User: The target is a DUF3969 family protein from Haemophilus.

Target sequence: MKYMDPKYCSFTLDTVENCCNLILNIVLYSVDRDIAEKIVLDNLDSSVDELKYTSIISVGHIVRIDKRISFDIINKLELLKNSGQFLGAISDVFDDINLFCDK

Starting minibinder: SEEVRKEIREVVEKLREKAKELGDNPTKEQLQNLGLQIKLLLAIMINLGVADDKEEAKEAIDRLSEIKNVKSEEERKAYLEEAQEILDELAKQ

A model of the two together, with the target as the first chain:
Amino acid sequence: MKYMDPKYCSFTLDTVENCCNLILNIVLYSVDRDIAEKIVLDNLDSSVDELKYTSIISVGHIVRIDKRISFDIINKLELLKNSGQFLGAISDVFDDINLFCDK
Amino acid sequence: SEEVRKEIREVVEKLREKAKELGDNPTKEQLQNLGLQIKLLLAIMINLGVADDKEEAKEAIDRLSEIKNVKSEEERKAYLEEAQEILDELAKQ
């Protein structure tokens, strides 16, 4: 499914899959980057594994697009790593952080 | 655009109906689902430039994100009331 462009909007909120697609759309297409980080930060704490996984993947997208990421998101990724969930995806995101974030 | 605003109104009304169906004793899981849907709607409205007050919408997202701090039945009811107030305000736009 093609991600929603802000100018070509049609959306639903009925399923976890649709919510995940909207998170990705917000991350990829939001002009206001603060909103992208807010939504991702919130969903890194989700009790729904698909939303949490999508949020981890979305940190990678943010880093590649914006070349920066908030400390709050890094901290939550570290907590998730310590909990043992999604270790491969989190490792890939830290690789992205190391490669693409400005100093 | 008017097409986008029409779709948003339809989503708002669906969420208002969902909130009413939760009744007087919502579970934390039900509130987390409702809160997520409202937050995504607010974020999309900001991205599309159709939110009447962008800063108010951002504050609403922050308020709805306090769900993990909601523990008592009284706090769950207050959260639902907050969600309903946000949806009622969106319905006026």

Expert: Nothing here is measured; every structure and every effect on binding is a model's prediction.

User: The first mutant is E7K+E29Q+K58R. Binder Glu7 in helix 1 grazes target Phe11, Glu29 in helix 2 has no steady contact, and Lys58 in helix 3 pairs with target Asp32 and Asp34. Is it correct to say this mutant outperforms the start?

Expert: No, it is predicted to underperform, so the start remains the current lead. Lys7 rests on target Phe11, Gln29 brushes target Ser47, and Arg58 keeps only the Asp32 salt bridge. Packing on target Ile39 also recedes, but no single edit can be blamed.

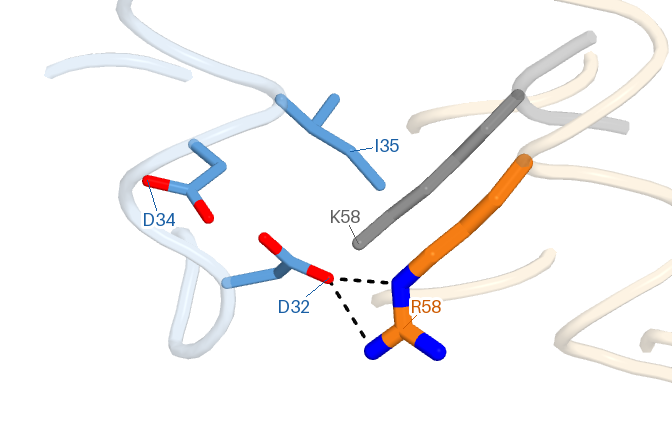
K58R near target Asp32, Asp34 and Ile35, with the old side chain gray, the new one orange and target residues blue. The close-ups each come from a single predicted structure, whose polar contacts are dashed; some don't hold up in repeat predictions, and the text doesn't count them.

User: In helix 2, binder Leu40 sits against target Leu13, Cys19 and Ile39, and Ile44 against target Phe11, Leu22 and Ile26. Explain briefly how L40Q+I44V changes binding.

Expert: It severely erodes predicted binding, leaving no reliable placement. A likely cause is polar glutamine among hydrophobic side chains, where it would shed water without gaining hydrogen bonds.

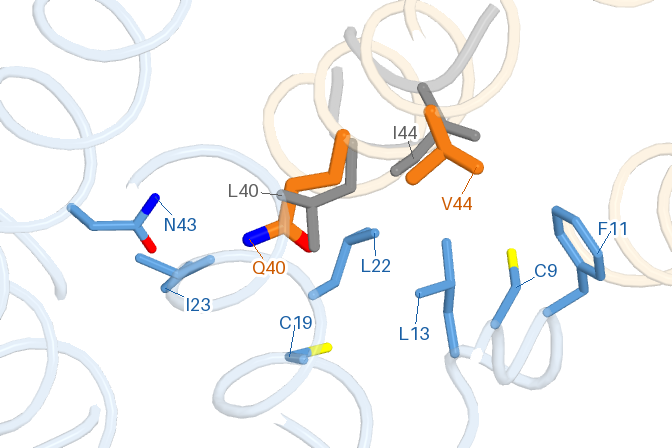
L40Q+I44V near target Phe11, Leu13, Cys19 and Leu22.

User: L40F+I44L keeps both positions on that patch hydrophobic. Can you tell me whether it improves or worsens binding?

Expert: It worsens predicted binding. Phe40 adds target Leu22 and Ile23, but Leu44 loses target Ile26, and binder Leu36 leaves target Cys19 and Leu51. The new shapes may gain local contact at their neighbors' expense.

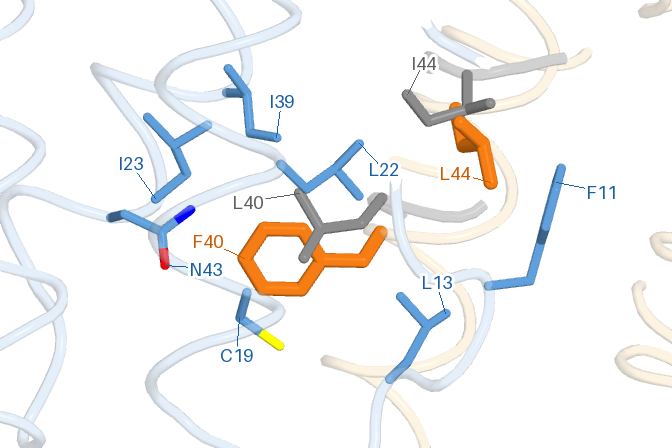
L40F+I44L near target Phe11, Leu22 and Ile23.

User: Binder Val11 in helix 1 touches target Phe11, as does Ile44, while Gln32 in helix 2 skims target Ser47. I'm tempted to drop V11I+Q32E+I44V. Would that mean missing a better binder?

Expert: Yes, keep it; it is predicted to bind better and becomes the current lead. Ile11 stays on target Phe11, Glu32 hydrogen-bonds to target Ser47, and Val44 trades target Ile26 for Met4. Binder Leu40 also reaches target Leu22. The new bond and a closer fit may both help.

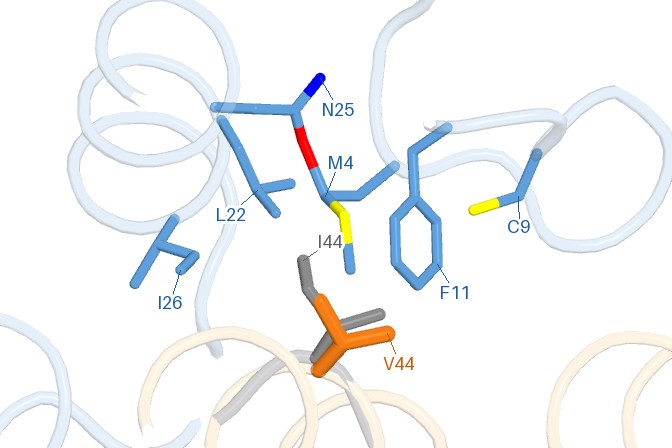
I44V near target Met4, Phe11, Leu22 and Ile26.

User: Binder Leu36 in helix 2 lies against target Cys19 and Leu51, while Leu40 and Val44 share target Leu22. Does L36M+L40I+V44L improve binding?

Expert: No, it makes predicted binding worse. Met36 keeps its partners and Ile40 adds target Ile23, but Leu44 retains only target Phe11, and the Ser47 hydrogen bond disappears. Leucine may fit position 44 poorly, though it is not tested alone.

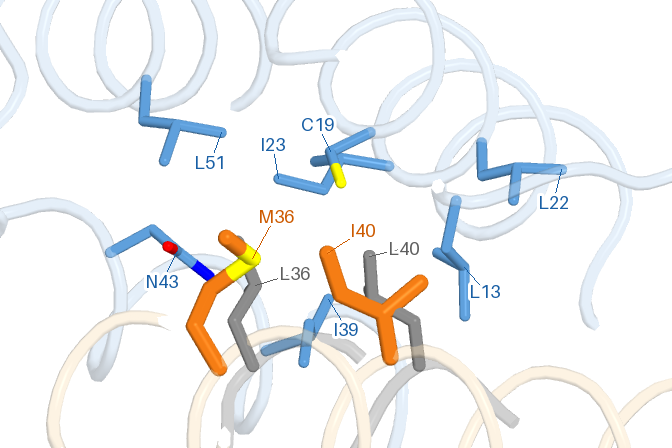
L36M+L40I near target Cys19, Ile23 and Leu51.

User: Binder Glu7 grazes target Cys9, Glu32 bonds to target Ser47, and Val44 meets target Met4, Phe11 and Leu22. Does E7W+E32H+V44L make a weaker binder?

Expert: Yes, much weaker in the prediction. Trp7 covers target Cys9 and Phe11, but His32 has no steady partner and Leu44 holds only target Leu22. The added aromatic surface apparently cannot offset those losses.

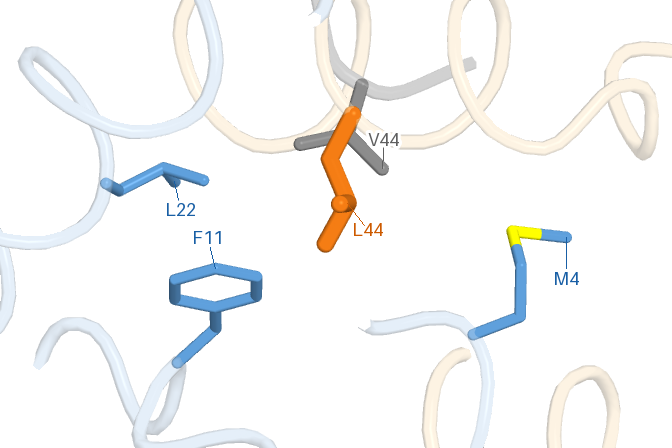
V44L near target Met4, Phe11 and Leu22.

User: Binder Gln37 in helix 2 rests on target Leu13 and hydrogen-bonds to its backbone. Is it correct that E32Q+Q37N, which also changes target Ser47's partner, outperforms the current lead?

Expert: No, it is predicted to underperform. Both hydrogen bonds vanish, and Asn37 merely brushes target Cys19. Asparagine, one carbon shorter than glutamine, probably cannot reach the backbone.

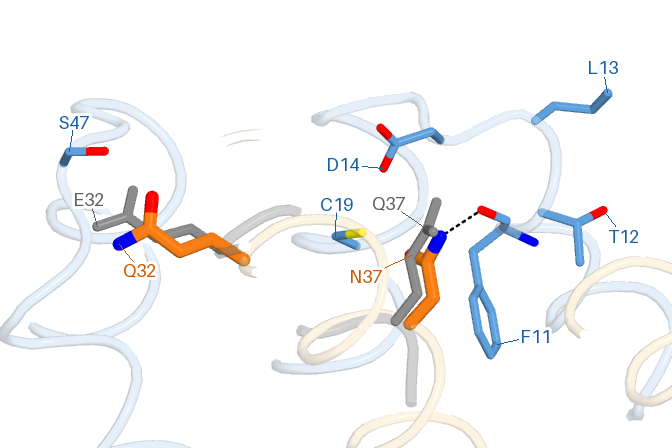
E32Q+Q37N near target Leu13, Cys19 and Ser47.

User: Binder Glu29 and loop residue Asp53 lack steady contacts, while Lys58 pairs with target Asp32 and Asp34 and lies against Lys38. Explain briefly how E29Q+D53S+K58R changes binding.

Expert: It boosts predicted binding and becomes the current lead. Arg58 pairs with target Asp32 and touches Ile35, Gln29 grazes target Ser47, and Ser53 stays unengaged. Binder Glu32 and Asn47 gain hydrogen bonds to the target backbone, which may explain the gain. Two of these edits fare worse alongside E7K, suggesting that their context matters.

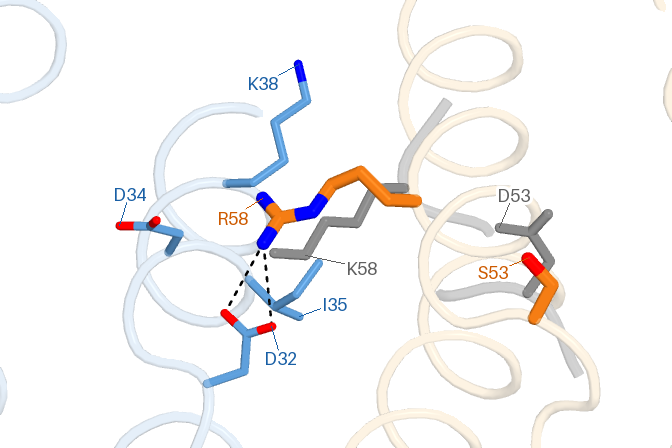
D53S+K58R with target Asp32, Asp34, Ile35 and Lys38.

User: In helix 2, binder Lys39 forms a salt bridge with target Asp42, and Asn47 bonds to target Ser30 and the backbone of Val31 and Asp32. Does K39T+N47Y improve or worsen binding?

Expert: It improves predicted binding, and both edits join the current lead. Thr39 meets target Ile39, while Tyr47 hydrogen-bonds to target Asp5 and spreads across Lys7, Tyr29 and Ser30. A broad ring with a polar tip plausibly suits this mixed surface, though either edit could drive the gain.

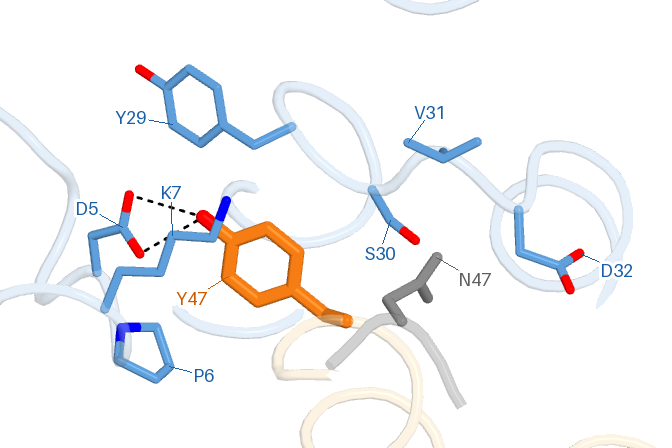
N47Y near target Asp5, Lys7, Tyr29 and Ser30.

User: Y47D+R58N+S65T replaces that tyrosine, the arginine paired with target Asp32, and binder Ser65 in helix 3, which bonds to target Lys38. Would dropping it mean missing a better binder?

Expert: No, drop it; predicted binding declines. Asp47 reaches only target Ser30 and Val31, Asn58 bonds to target Lys38, and Thr65 touches target Asp42. These probably fail to replace the ring's packing and the salt bridge.

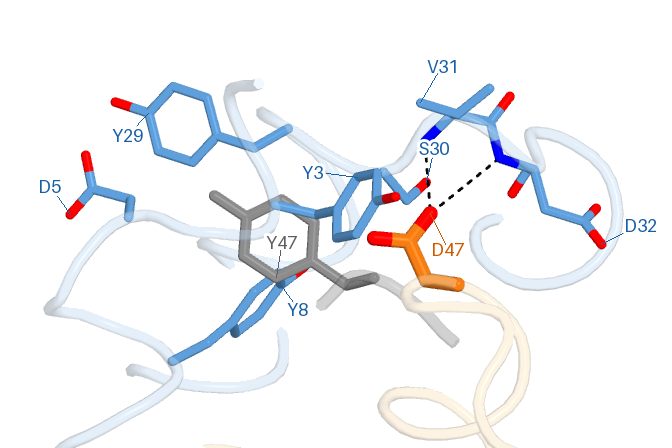
Y47D near target Asp5, Tyr29, Ser30 and Val31.

User: In helix 2, binder Gln37 holds target Leu13, Ala43 meets target Ile26, and Leu48 covers target Pro6 and Lys7. Does Q37D+A43I+L48A improve binding?

Expert: No, predicted binding is far worse, with no dependable bound arrangement. Isoleucine may crowd the interface while the two shorter side chains give up contacts.

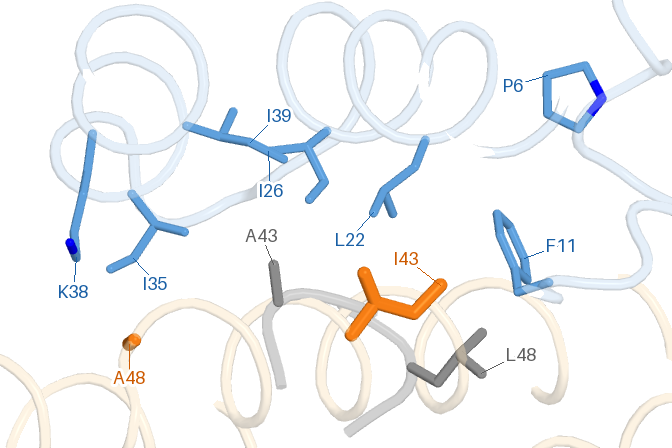
A43I+L48A near target Pro6, Ile26 and Ile39.

User: Binder Leu40 nestles among target Leu13, Cys19, Ile23 and Ile39. In binder helix 3, Lys54 skims target Asp32 and Ile61 touches target Ile35. Does L40K+K54L+I61L weaken binding?

Expert: Yes, predicted binding is much weaker, and the binder's position is uncertain. Burying lysine's charge in that hydrophobic patch is the likeliest problem, echoing the mutant with glutamine there.

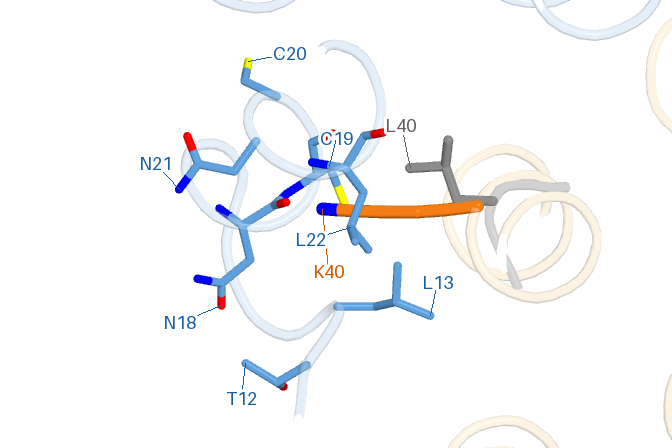
L40K laid onto the current lead's pose, near target Leu13, Cys19 and Leu22.

User: Binder Glu7 now lies against target Ser10 and Phe11, bonding to the latter's backbone. Arg58 and Ser65 hold target Asp32 and Lys38. Is it correct that E7Y+R58Q+S65E outperforms the current lead?

Expert: No, it is predicted to underperform badly, with no trustworthy complex to inspect. Removing a positive charge and adding a negative one on helix 3 may clash with the target's nearby aspartates.

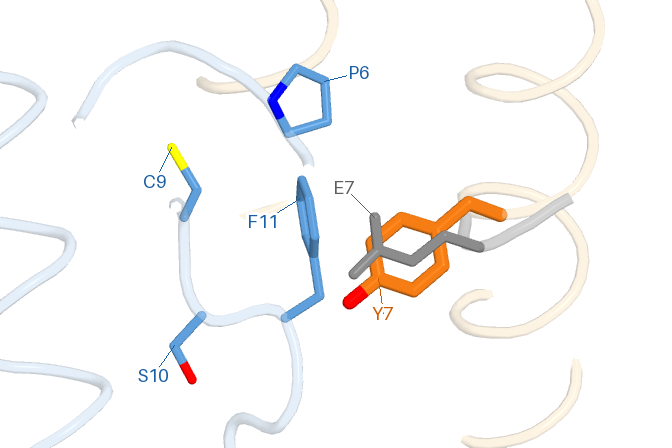
E7Y near target Cys9, Ser10 and Phe11.

User: Binder Gln37 bonds to target Leu13, and Leu41 in helix 2 touches target Phe11. How does Q37V+L41F change binding?

Expert: It sharply erodes predicted binding. Both new residues meet target Phe11, but binder Glu7 loses its hold there, and valine's side chain cannot bond to target Leu13. Losing these backbone hydrogen bonds probably outweighs the new packing.

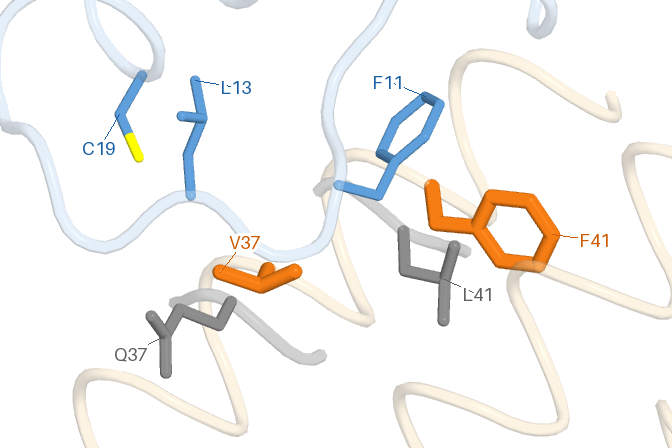
Q37V+L41F near target Phe11, Leu13 and Cys19.

User: Binder Glu32 now only grazes target Ser47, Val44 sits against target Pro6 and Phe11, and Arg58 pairs with target Asp32. Can you tell me whether E32T+V44W+R58H improves or worsens binding?

Expert: It greatly worsens predicted binding. Thr32 has no steady partner, Trp44 shifts to target Cys9 and Leu22, and His58 replaces the salt bridge with a hydrogen bond. Binder Glu7 also leaves target Phe11, so tryptophan's bulk may disturb that region.

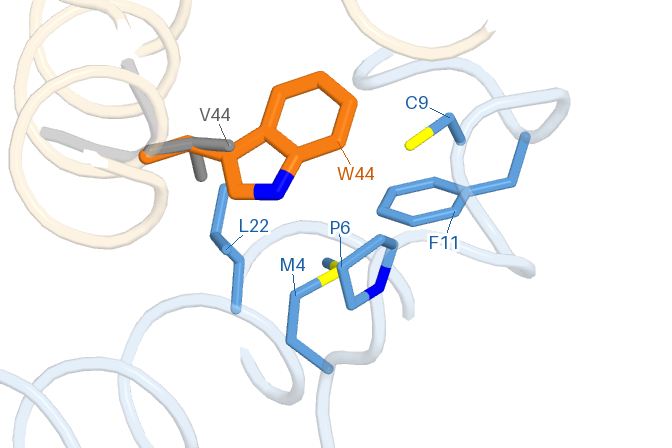
V44W near target Pro6, Cys9, Phe11 and Leu22.

User: Binder Tyr47 spans target Asp5, Lys7, Tyr29 and Ser30, Lys54 skims target Asp32, and Ser65 bonds to target Lys38. If I drop Y47Q+K54E+S65E, do I miss a better binder?

Expert: No, predicted binding declines steeply. Gln47 bonds to target Asn25 and Ser30 but covers less surface. Glu65 forms a salt bridge with target Lys38 yet sits close to Asp42. Lost ring packing and charge repulsion are both plausible costs.

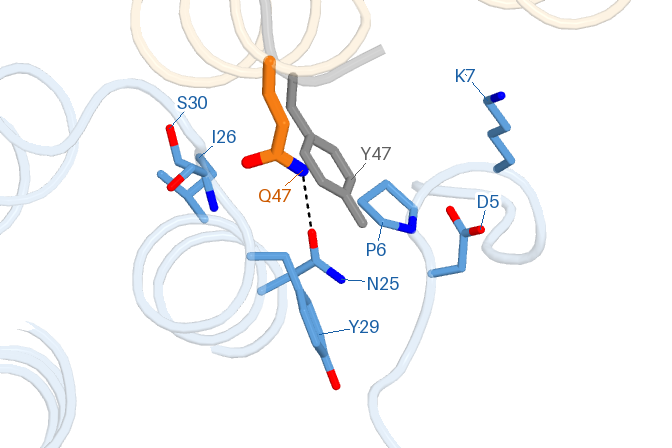
Y47Q near target Asp5, Asn25, Tyr29 and Ser30.

User: Binder Ala43 meets target Ile26, Leu48 covers target Pro6 and Lys7, and Arg58 holds target Asp32. Does A43L+L48K+R58P improve binding?

Expert: No, predicted binding is far worse, and no convincing placement emerges. Leucine may be too large, lysine may repel target Lys7, and proline may distort helix 3.

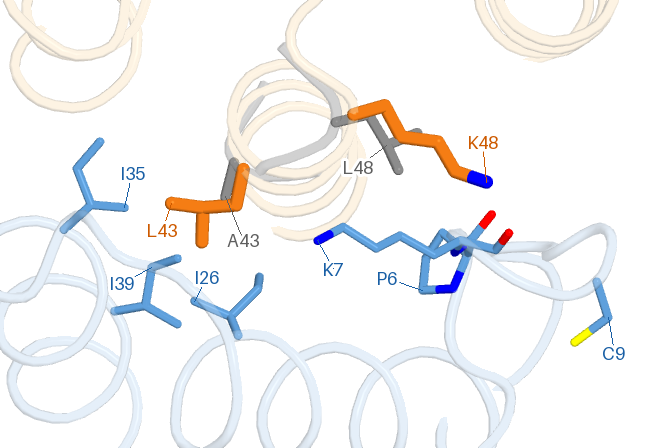
A43L+L48K laid onto the current lead's pose, near target Pro6, Lys7 and Ile26.

User: Binder Ile11 rests on target Phe11 and Thr39 on target Ile39, while loop residue Ser72 has no steady contact. Does I11T+T39K+S72T make a weaker binder?

Expert: Yes, a much weaker one is predicted. Thr11 scarcely reaches target Phe11, Lys39 regains target Asp42, and Thr72 stays unengaged. Binder Tyr47 loses its bond to target Asp5, and Leu40 and Val44 lose some packing. The restored salt bridge apparently cannot compensate.

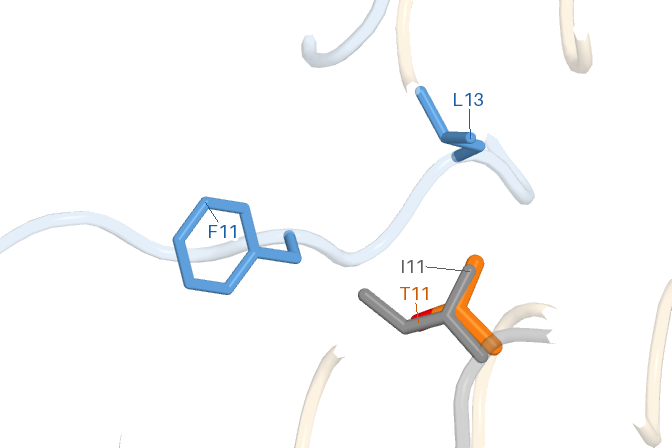
I11T near target Phe11 and Leu13.

User: Binder Leu36 touches target Cys19 and Leu51, and Ala43 touches target Ile26. Is it correct that L36W+A43I outperforms the current lead?

Expert: No, it is predicted to fall far behind, without a reliable bound structure. Enlarging both residues probably keeps helix 2 from seating.

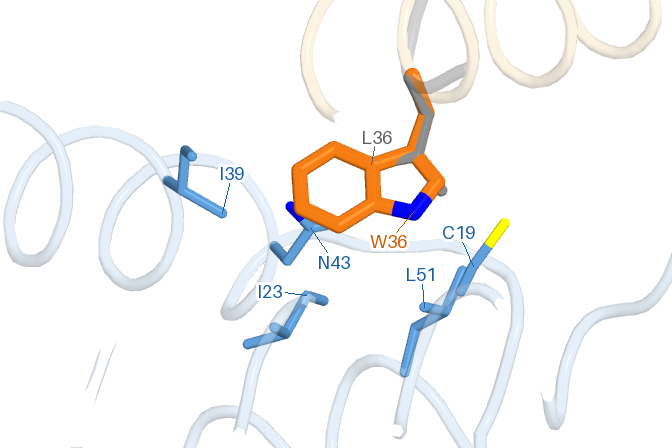
L36W laid onto the current lead's pose, near target Cys19, Ile23 and Leu51.

User: Which design is best overall?

Expert: The current lead, carrying V11I+E29Q+Q32E+K39T+I44V+N47Y+D53S+K58R. It is predicted to bind far better than the start, with a confidently modelled interface.

Final sequence: SEEVRKEIREIVEKLREKAKELGDNPTKQQLENLGLQITLLLAVMIYLGVADSKEEAREAIDRLSEIKNVKSEEERKAYLEEAQEILDELAKQ

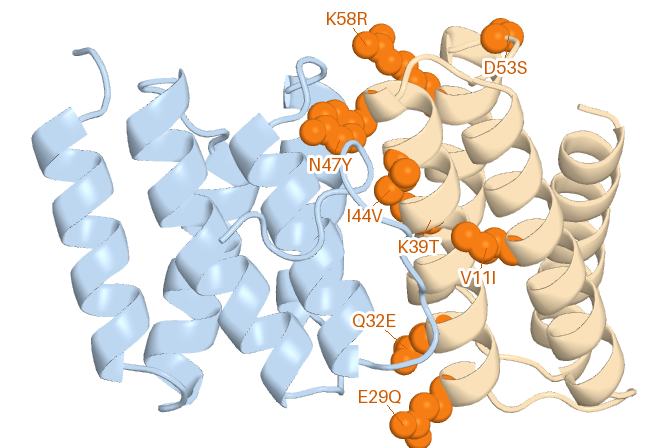
The final complex, with the target pale blue, the binder pale orange and side chains that differ from the start as orange spheres.

User: What does this target want from a binder?

Expert: The predictions favor a closely fitting hydrophobic face on helix 2, though every mutant combines edits, so individual preferences are inferred. Binder Leu36 and Leu40 cover the patch around target Cys19, small Ala43 fits against target Ile26, and compact Val44 joins Ile11 and Leu41 around target Phe11. Binder Leu48 covers target Pro6, while Ile46 and Ile61 meet target Ile35.

Around that core, they favor binder Glu7 and Gln37 reaching the target backbone, Thr39 against target Ile39, Tyr47 spanning target Asp5 and Tyr29, positive Arg58 at target Asp32, and small, polar Ser65 at target Lys38.

They argue against polar or charged residues at binder position 40, extra bulk at 36, 43 or 44, shorter side chains at 37, losing the ring at 47, and a negative charge at 65 beside target Asp42.